# Designing a minibinder against an elongation factor G-like domain

The target is an elongation factor G-like domain-containing protein from Pseudomonadota.

Target sequence: MLLFSFFPSPIDVPAVEGLERGDAPAKREASDGEKFSALAFKLMTDPFVGQLTFLRVYSGVLKSGDSVLNPTRGKKERVGRILQMHANNREEISELMAGDIAAAVGLKDVPQRGNFCDSDAEIVLKK

Starting binder: DAGLIKRDLQAIIAIAKSLARDHLERNPSLAEILRDFLREMDAVERRVDAIPADELSDEFFDELEDIQEDFAERVERREAAERARQ

Structure prediction before any mutation:
Amino acid sequence: MLLFSFFPSPIDVPAVEGLERGDAPAKREASDGEKFSALAFKLMTDPFVGQLTFLRVYSGVLKSGDSVLNPTRGKKERVGRILQMHANNREEISELMAGDIAAAVGLKDVPQRGNFCDSDAEIVLKK
Amino acid sequence: DAGLIKRDLQAIIAIAKSLARDHLERNPSLAEILRDFLREMDAVERRVDAIPADELSDEFFDELEDIQEDFAERVERREAAERARQ
Repeated sequence: MLLFSFFPSPIDVPAVEGLERGDAPAKREASDGEKFSALAFKLMTDPFVGQLTFLRVYSGVLKSGDSVLNPTRGKKERVGRILQMHANNREEISELMAGDIAAAVGLKDVPQRGNFCDSDAEIVLKK
Repeated sequence: DAGLIKRDLQAIIAIAKSLARDHLERNPSLAEILRDFLREMDAVERRVDAIPADELSDEFFDELEDIQEDFAERVERREAAERARQ
């Protein structure tokens, strides 16, 4: 019955690991209150909608319209619409939570496995 | 994690198919191209669904990319030809 006797950490999603400035080891908990971190795991170009970037959020929250940092390129990009399937319906969502995936519209200079984070909390994710 | 590969592939396919169905409804002149794309995505989806999560290869991501690139090129070529006639 009890998986973790006590809140606050998620039971089934471990913290993501990475490197901060100066190659210092760092972690981000899989929670909405943590600093944002995500990876792009696939890029797809739709002829009508444009570039779709499939993101997995590891920590924090991604909001439609947010400015996010690619720490390896030192560039900020603005996230447009966020698309997610709910059953058989495609929905535009305003927020993407830790542990979730969705397609983001509007990111332009995204490499495969591109890393995104908050600009005031840089982290280069290991995966 | 093998479970993440399967979830990721399924999410990509579902979004791509949903968009293509909307495009087909709104662009009957592209129906052949869109139906071909949907057929290919359906075929990949069936193969992905049939493979246990711990046996899935990330090579499916490359296959999806190839299908999407061919689709995008066919649409662009058709639209460029149409513009040239007008």

All structures and outcomes here are computed, so a prediction decides each comparison, with no laboratory measurement behind it.

## R to T at position 7, S to W at position 18

Problem: In the binder's first helix, R7 touches target R56, G99 and I101, while S18 lies against M85 and hydrogen-bonds to R90. How does the design take these swaps?

Solution: It comes out far behind in the prediction. The binder docks differently, with T7 on target D46 and W18 on F41, R56 and I101. Tryptophan may be too bulky for serine's place, though either swap could be responsible.

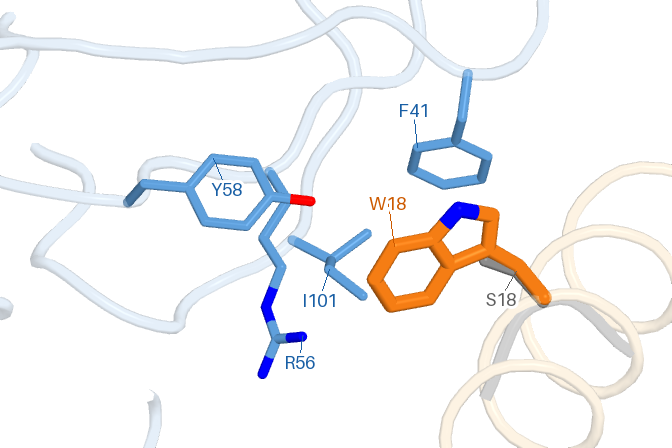
S to W at position 18 by target F41, R56 and I101 (blue), with the old side chain (gray) overlaid on the pose of the new (orange). Throughout, dashed lines are the polar contacts of just the one model drawn; some don't hold up in repeat predictions, and the text doesn't count them.

## N to S at position 27

Problem: Binder N27, in a loop, rests against target F48. Will serine do?

Solution: The prediction puts this design far behind, with no reliable placement on the target. Serine may be too short to cover the ring.

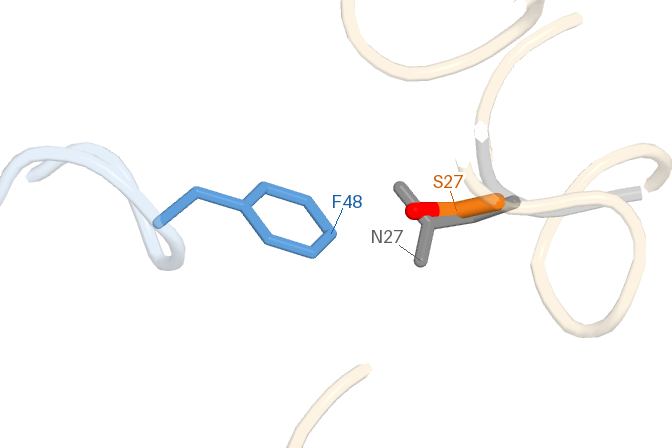
N to S at position 27, overlaid on the earlier pose by target F48.

## A to V at position 14, N to S at position 27

Problem: Binder A14 only grazes target M85, and N27 meets F48. What does valine do alongside the serine swap?

Solution: This design also falls far behind, its docking uncertain. Serine does that alone, so we learn only that valine does not rescue it.

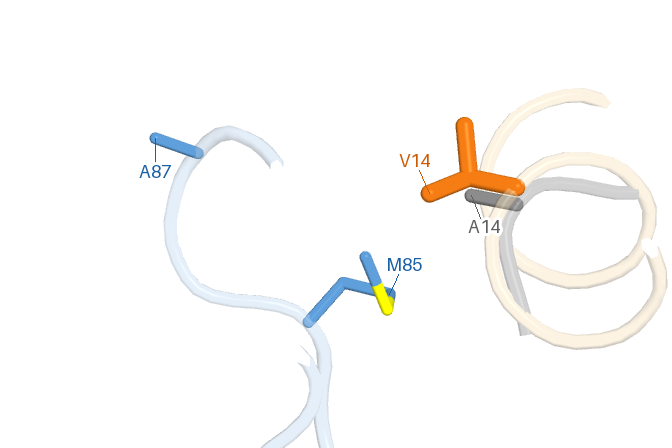
A to V at position 14, overlaid on the earlier pose by target M85 and A87.

## L to E at position 4, D to Y at position 8, N to R at position 27, F to E at position 61

Problem: Binder L4 leans on target R56, while D8 forms a salt bridge with it and touches F41. N27 meets F48, and F61, in the third helix, has a backbone hydrogen bond with K42. What follows from changing all four?

Solution: The design comes out ahead in the prediction and becomes the parent sequence. E4 takes over the bridge to R56, and Y8 lies against F41, R56 and I101. R27 stays on F48, while E61 finds no lasting partner and binder E65 loses its bridge to K42. Covering a hydrophobic patch while still pairing with R56 plausibly helps, but no swap can be credited alone.

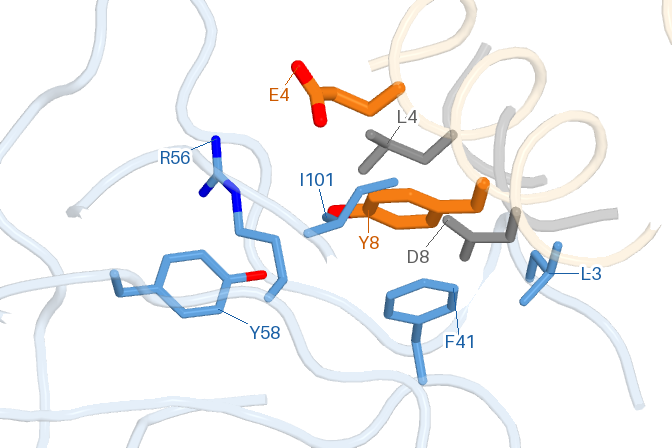
D to Y at position 8 and L to E at position 4, by target F41, R56 and I101.

## S to W at position 18, D to S at position 22

Problem: Binder S18 hydrogen-bonds to target R90, and D22 pairs with its charge. How do tryptophan and serine compare?

Solution: They leave the design far behind the parent sequence, without a dependable docking. Both swaps remove polar partners of R90, which suggests it is an anchor.

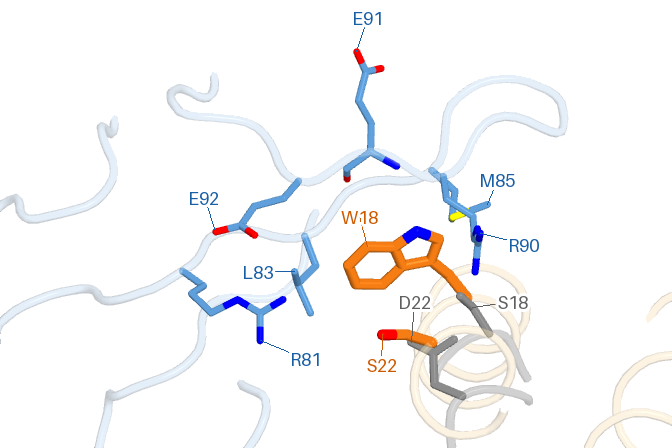
S to W at position 18 and D to S at position 22, by target M85 and R90.

## A to S at position 14, E to D at position 61, Q to T at position 68, V to A at position 75

Problem: Binder A14 touches target M85, E61 has no regular partner, and V75 sits on P47. Q68 touches M44 and hydrogen-bonds to the T45 backbone. Where do these swaps lead?

Solution: The design comes out behind. D61 and E65 both bridge to target K42, and S14 and A75 keep their partners, but T68 loses the hydrogen bond. That loss, or thinner cover on P47, may outweigh the new bridges.

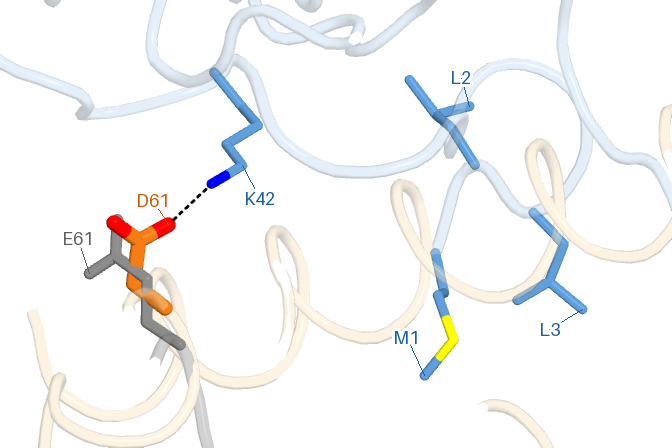
E to D at position 61, by target K42.

## D to Y at position 1, I to V at position 12, I to Q at position 15, D to Y at position 62

Problem: Binder D1 and D62 have no stable target contacts. I12 rests on target F41, K42 and F54, and I15 on F54, L83, Q84, M85 and R90. What happens when all four change?

Solution: The result is far behind, and the model cannot place it with confidence. Shrinking one central isoleucine and making the other polar probably undermines the hydrophobic center, though the tyrosines may contribute.

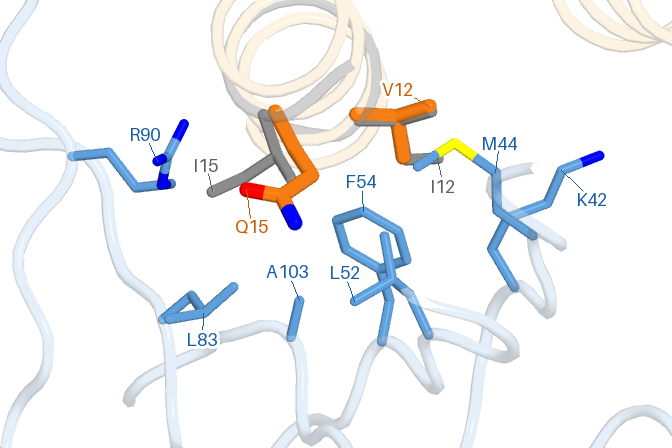
I to Q at position 15 and I to V at position 12, overlaid on the earlier pose by target K42, F54 and L83.

## E to R at position 79

Problem: Binder E79, in the third helix, just brushes target F48. Does reversing its charge matter?

Solution: The design drops far behind in the prediction and has no trustworthy docking. So faint a contact does not explain this.

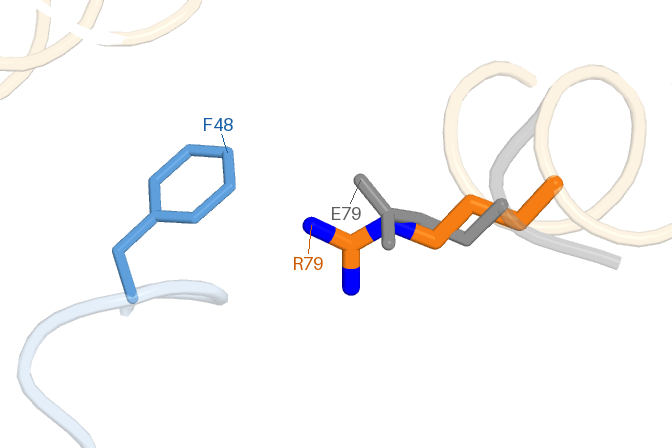
E to R at position 79, overlaid on the earlier pose by target F48.

## E to D at position 4, I to W at position 12

Problem: Binder E4 pairs with target R56, and I12 sits on F41, K42 and F54. How do a shorter acid and a large ring fare?

Solution: Together they come out far behind. D4 keeps the bridge, but the binder shifts: W12 lands on target L43 and M44, and Y8 leaves R56 and I101. Tryptophan's bulk probably pushes the helix out of register.

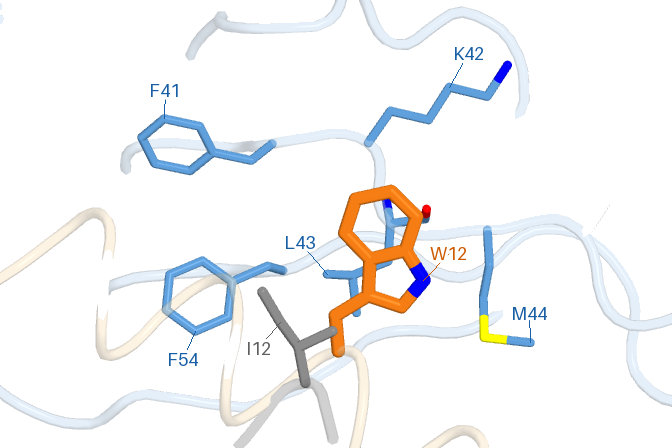
I to W at position 12, by target F41, L43, M44 and F54.

## A to E at position 81

Problem: Binder A81, late in the third helix, makes no consistent target contact. What does an acid do here?

Solution: The design comes out level, and the parent sequence stays. E81 has no partner either, so its charge likely sits in solvent.

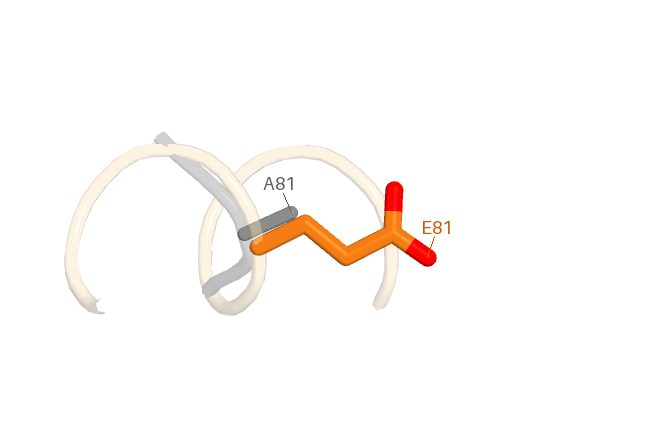
A to E at position 81, with no target residue close enough to draw.

## V to E at position 75

Problem: Binder V75 rests on target P47. What does an acid do here?

Solution: This swap puts the design far behind. E75 hardly reaches P47, and binder H23 no longer presses on target D46. Proline's ring offers no charge to pair with, so a nonpolar neighbor probably suits it better.

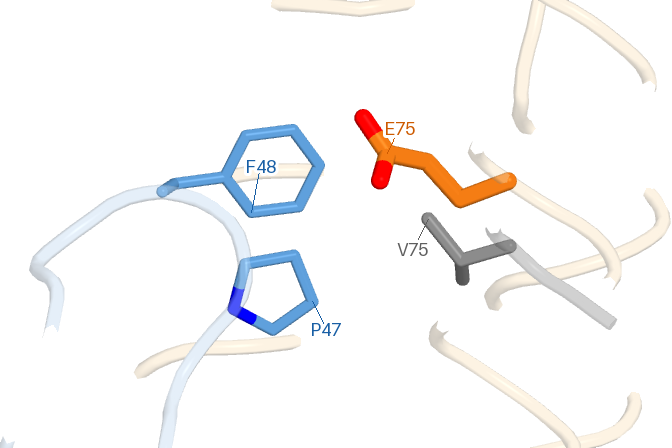
V to E at position 75, by target P47 and F48.

## E to D at position 65

Problem: Binder E65 now only skims target K42. Does a shorter acid change anything?

Solution: The design comes out ahead and is the new parent sequence. D65 and E61 both form salt bridges with K42, although binder E4 loses its bridge to R56. The shorter side chain may hold its charge where the lysine can meet both acids.

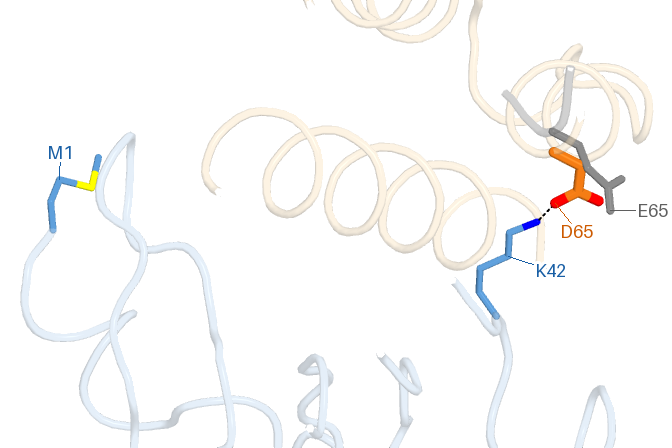
E to D at position 65, by target M1 and K42.

## Y to R at position 8, L to M at position 30, D to E at position 58, Q to H at position 68

Problem: Binder Y8 covers target F41, R56 and I101, L30 touches F48, and D58 has no firm contact. Q68 meets M44 and the T45 backbone. How does this combination compare?

Solution: It finishes about even, and the parent sequence is kept. R8 touches target F41 and hydrogen-bonds to Y58, though near the like-charged R113, and E4 regains R56. M30 mostly leaves F48, H68 keeps only M44, and binder I15 loses several contacts. Gains and losses may cancel.

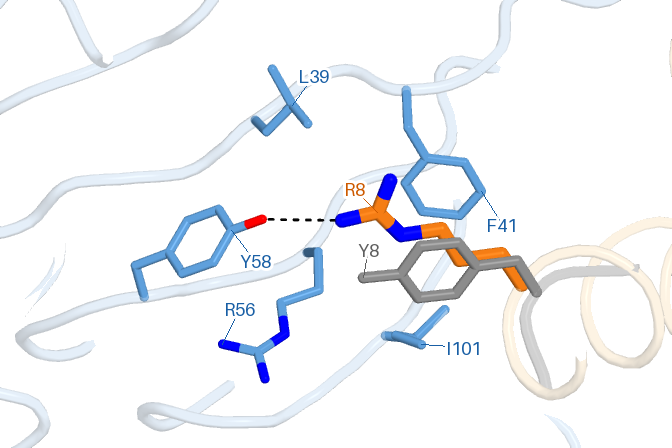
Y to R at position 8, by target F41, R56 and Y58.

## I to F at position 15, D to W at position 22, D to E at position 65, F to L at position 71

Problem: Binder I15 sits among target F54, L83 and M85. D22 pairs with R90, D65 pairs with K42, and F71 lies on P47. What do these swaps bring?

Solution: The prediction leaves the design far behind. The binder slides, with F15 reaching target L43, A102 and A103, E65 moving to Q112, and L71 to M44. W22 touches R90 but cannot pair with its charge. Central crowding and lost salt bridges are both plausible causes.

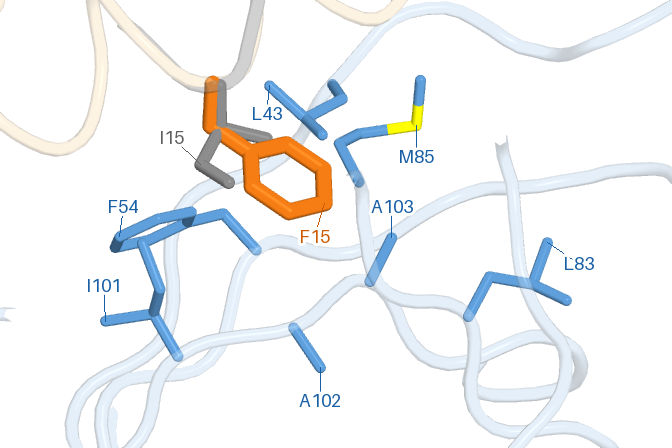
I to F at position 15 by target F54, M85 and A103, with the old binder overlaid on the new pose.

## Y to F at position 8, D to N at position 22, E to W at position 61, F to E at position 71

Problem: Binder Y8 lies on target F41, R56 and I101, and F71 on P47. D22 and E61 bridge to R90 and K42, respectively. How does the design respond?

Solution: It comes out far behind. F8 and E71 keep the old partners, and W61 leans on K42 without a bridge. N22 lets go of R90, and binder I15, S18 and L19 also lose contacts with it. The loosened hold on R90 is a likely cause, as is a charge against P47.

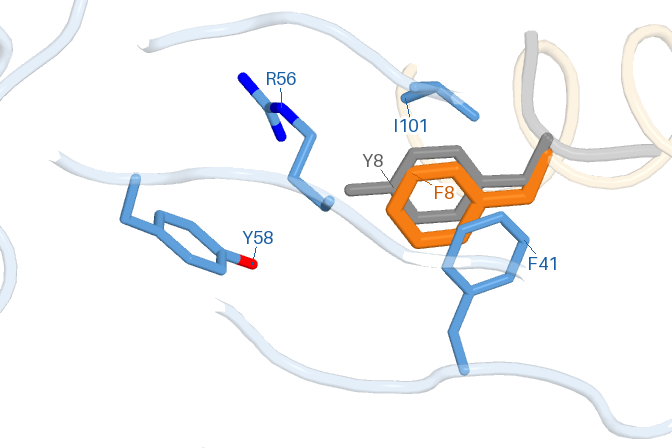
Y to F at position 8, by target F41, R56 and I101.

## A to P at position 11, I to T at position 12, L to F at position 19, R to Q at position 27

Problem: Binder A11 touches target I101, I12 meets F41, K42 and F54, L19 meets D46 and R90, and R27 rests on F48. What is the combined effect?

Solution: The design ends far behind, with no clear position on the target. Proline tends to break helices and threonine is more polar than isoleucine, so either could disturb the first helix's fit.

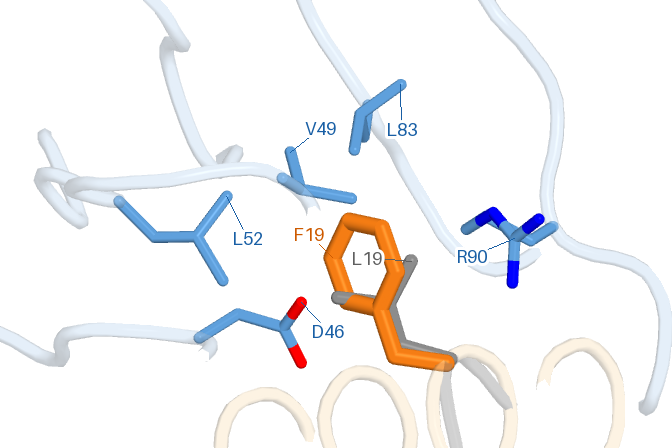
L to F at position 19, overlaid on the earlier pose by target D46 and R90.

## A to L at position 72, E to A at position 76

Problem: In the third helix, binder A72 scarcely reaches target P47, and E76 has no persistent contact. How do leucine and alanine fare?

Solution: The pair comes out ahead, and both swaps enter the parent sequence. L72 settles against target T45 and P47, while A76 stays clear. Leucine probably fills a gap, although removing the acid may also help.

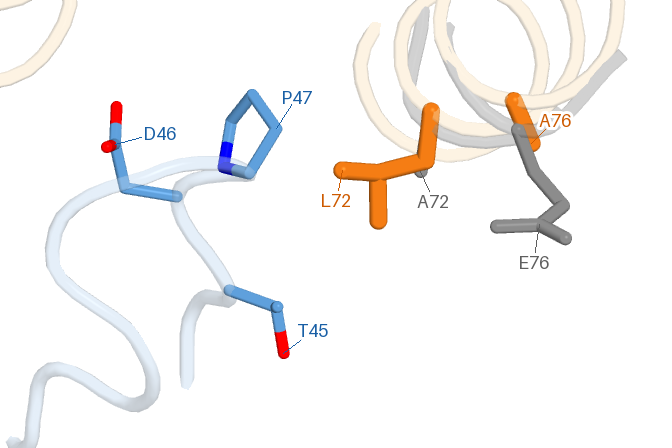
A to L at position 72 and E to A at position 76, by target T45, D46 and P47.

## R to K at position 27

Problem: Binder R27 lies against target F48. Will lysine do?

Solution: The prediction is about unchanged, so arginine stays. K27 also meets F48, presumably because either long side chain can lie along the ring.

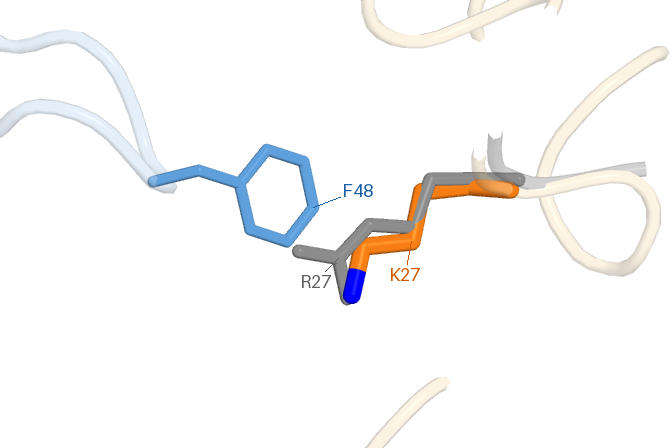
R to K at position 27, by target F48.

## A to E at position 11, R to L at position 27, L to K at position 30, V to I at position 75

Problem: Binder A11 touches target I101, R27 and L30 touch F48, and V75 touches P47. Where does this set land?

Solution: It comes out level and is not carried forward. E11 adds a hydrogen bond to the target's M85 backbone, L27 and K30 stay on F48, and I75 reaches both P47 and F48. Binder Y8 loses R56, perhaps offsetting the gains. Position 27 apparently need not be charged.

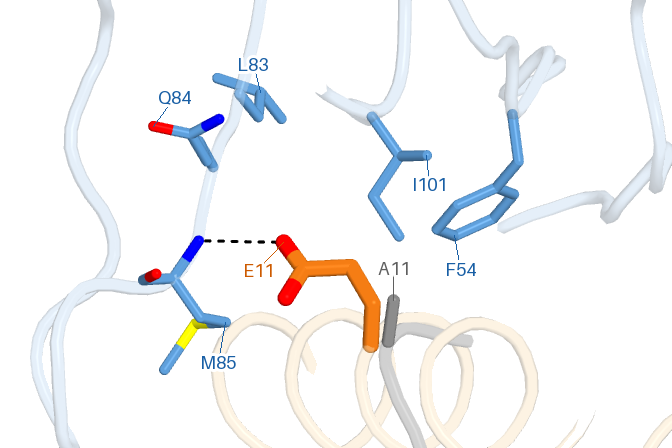
A to E at position 11, by target M85 and I101.

## What this target wants from a binder

The best design comes out far ahead of the starting binder in the prediction. It carries E4, Y8, R27, E61, D65, L72 and A76.

Final binder: DAGEIKRYLQAIIAIAKSLARDHLERRPSLAEILRDFLREMDAVERRVDAIPADELSDEFEDELDDIQEDFLERVARREAAERARQ

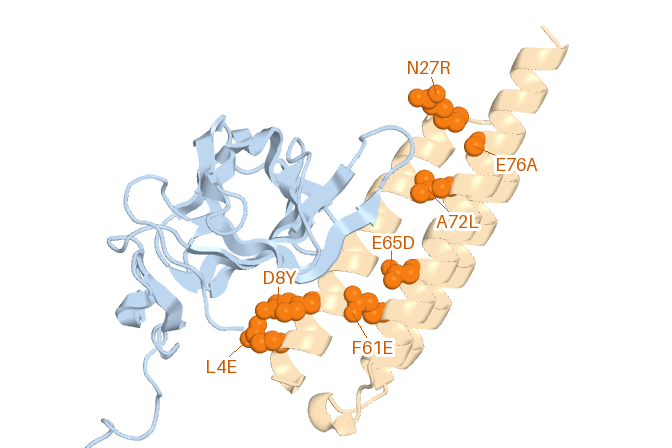
The final complex, with the target pale blue, the binder pale orange and the changed side chains as orange spheres.

The predictions favor a first helix with medium-sized hydrophobic side chains at its center: binder I12 and I15 on the target surface formed by F41, F54, L83 and M85. Beside them, Y8 covers target F41 and I101, though a design with arginine there holds level.

Around that center, they favor acids facing the target's positive charges: binder E4 for R56, E61 and D65 for K42, and D22, supported by a small polar S18, for R90. Extra salt bridges alone do not guarantee a gain.

At target T45, P47 and F48, they favor close, mostly nonpolar cover from binder F71, L72 and V75, with Q68 reaching the T45 backbone. Position 27 accepts asparagine, arginine, lysine or leucine against F48.

The clearest things to avoid, each tested alone, are serine at binder position 27, glutamate at 75 and arginine at 79. With less certainty, because the swaps come in groups, the predictions also disfavor bulky rings at 12, 15 or 18, polar residues at 12 or 15, proline in the first helix, and losing the acid at 22.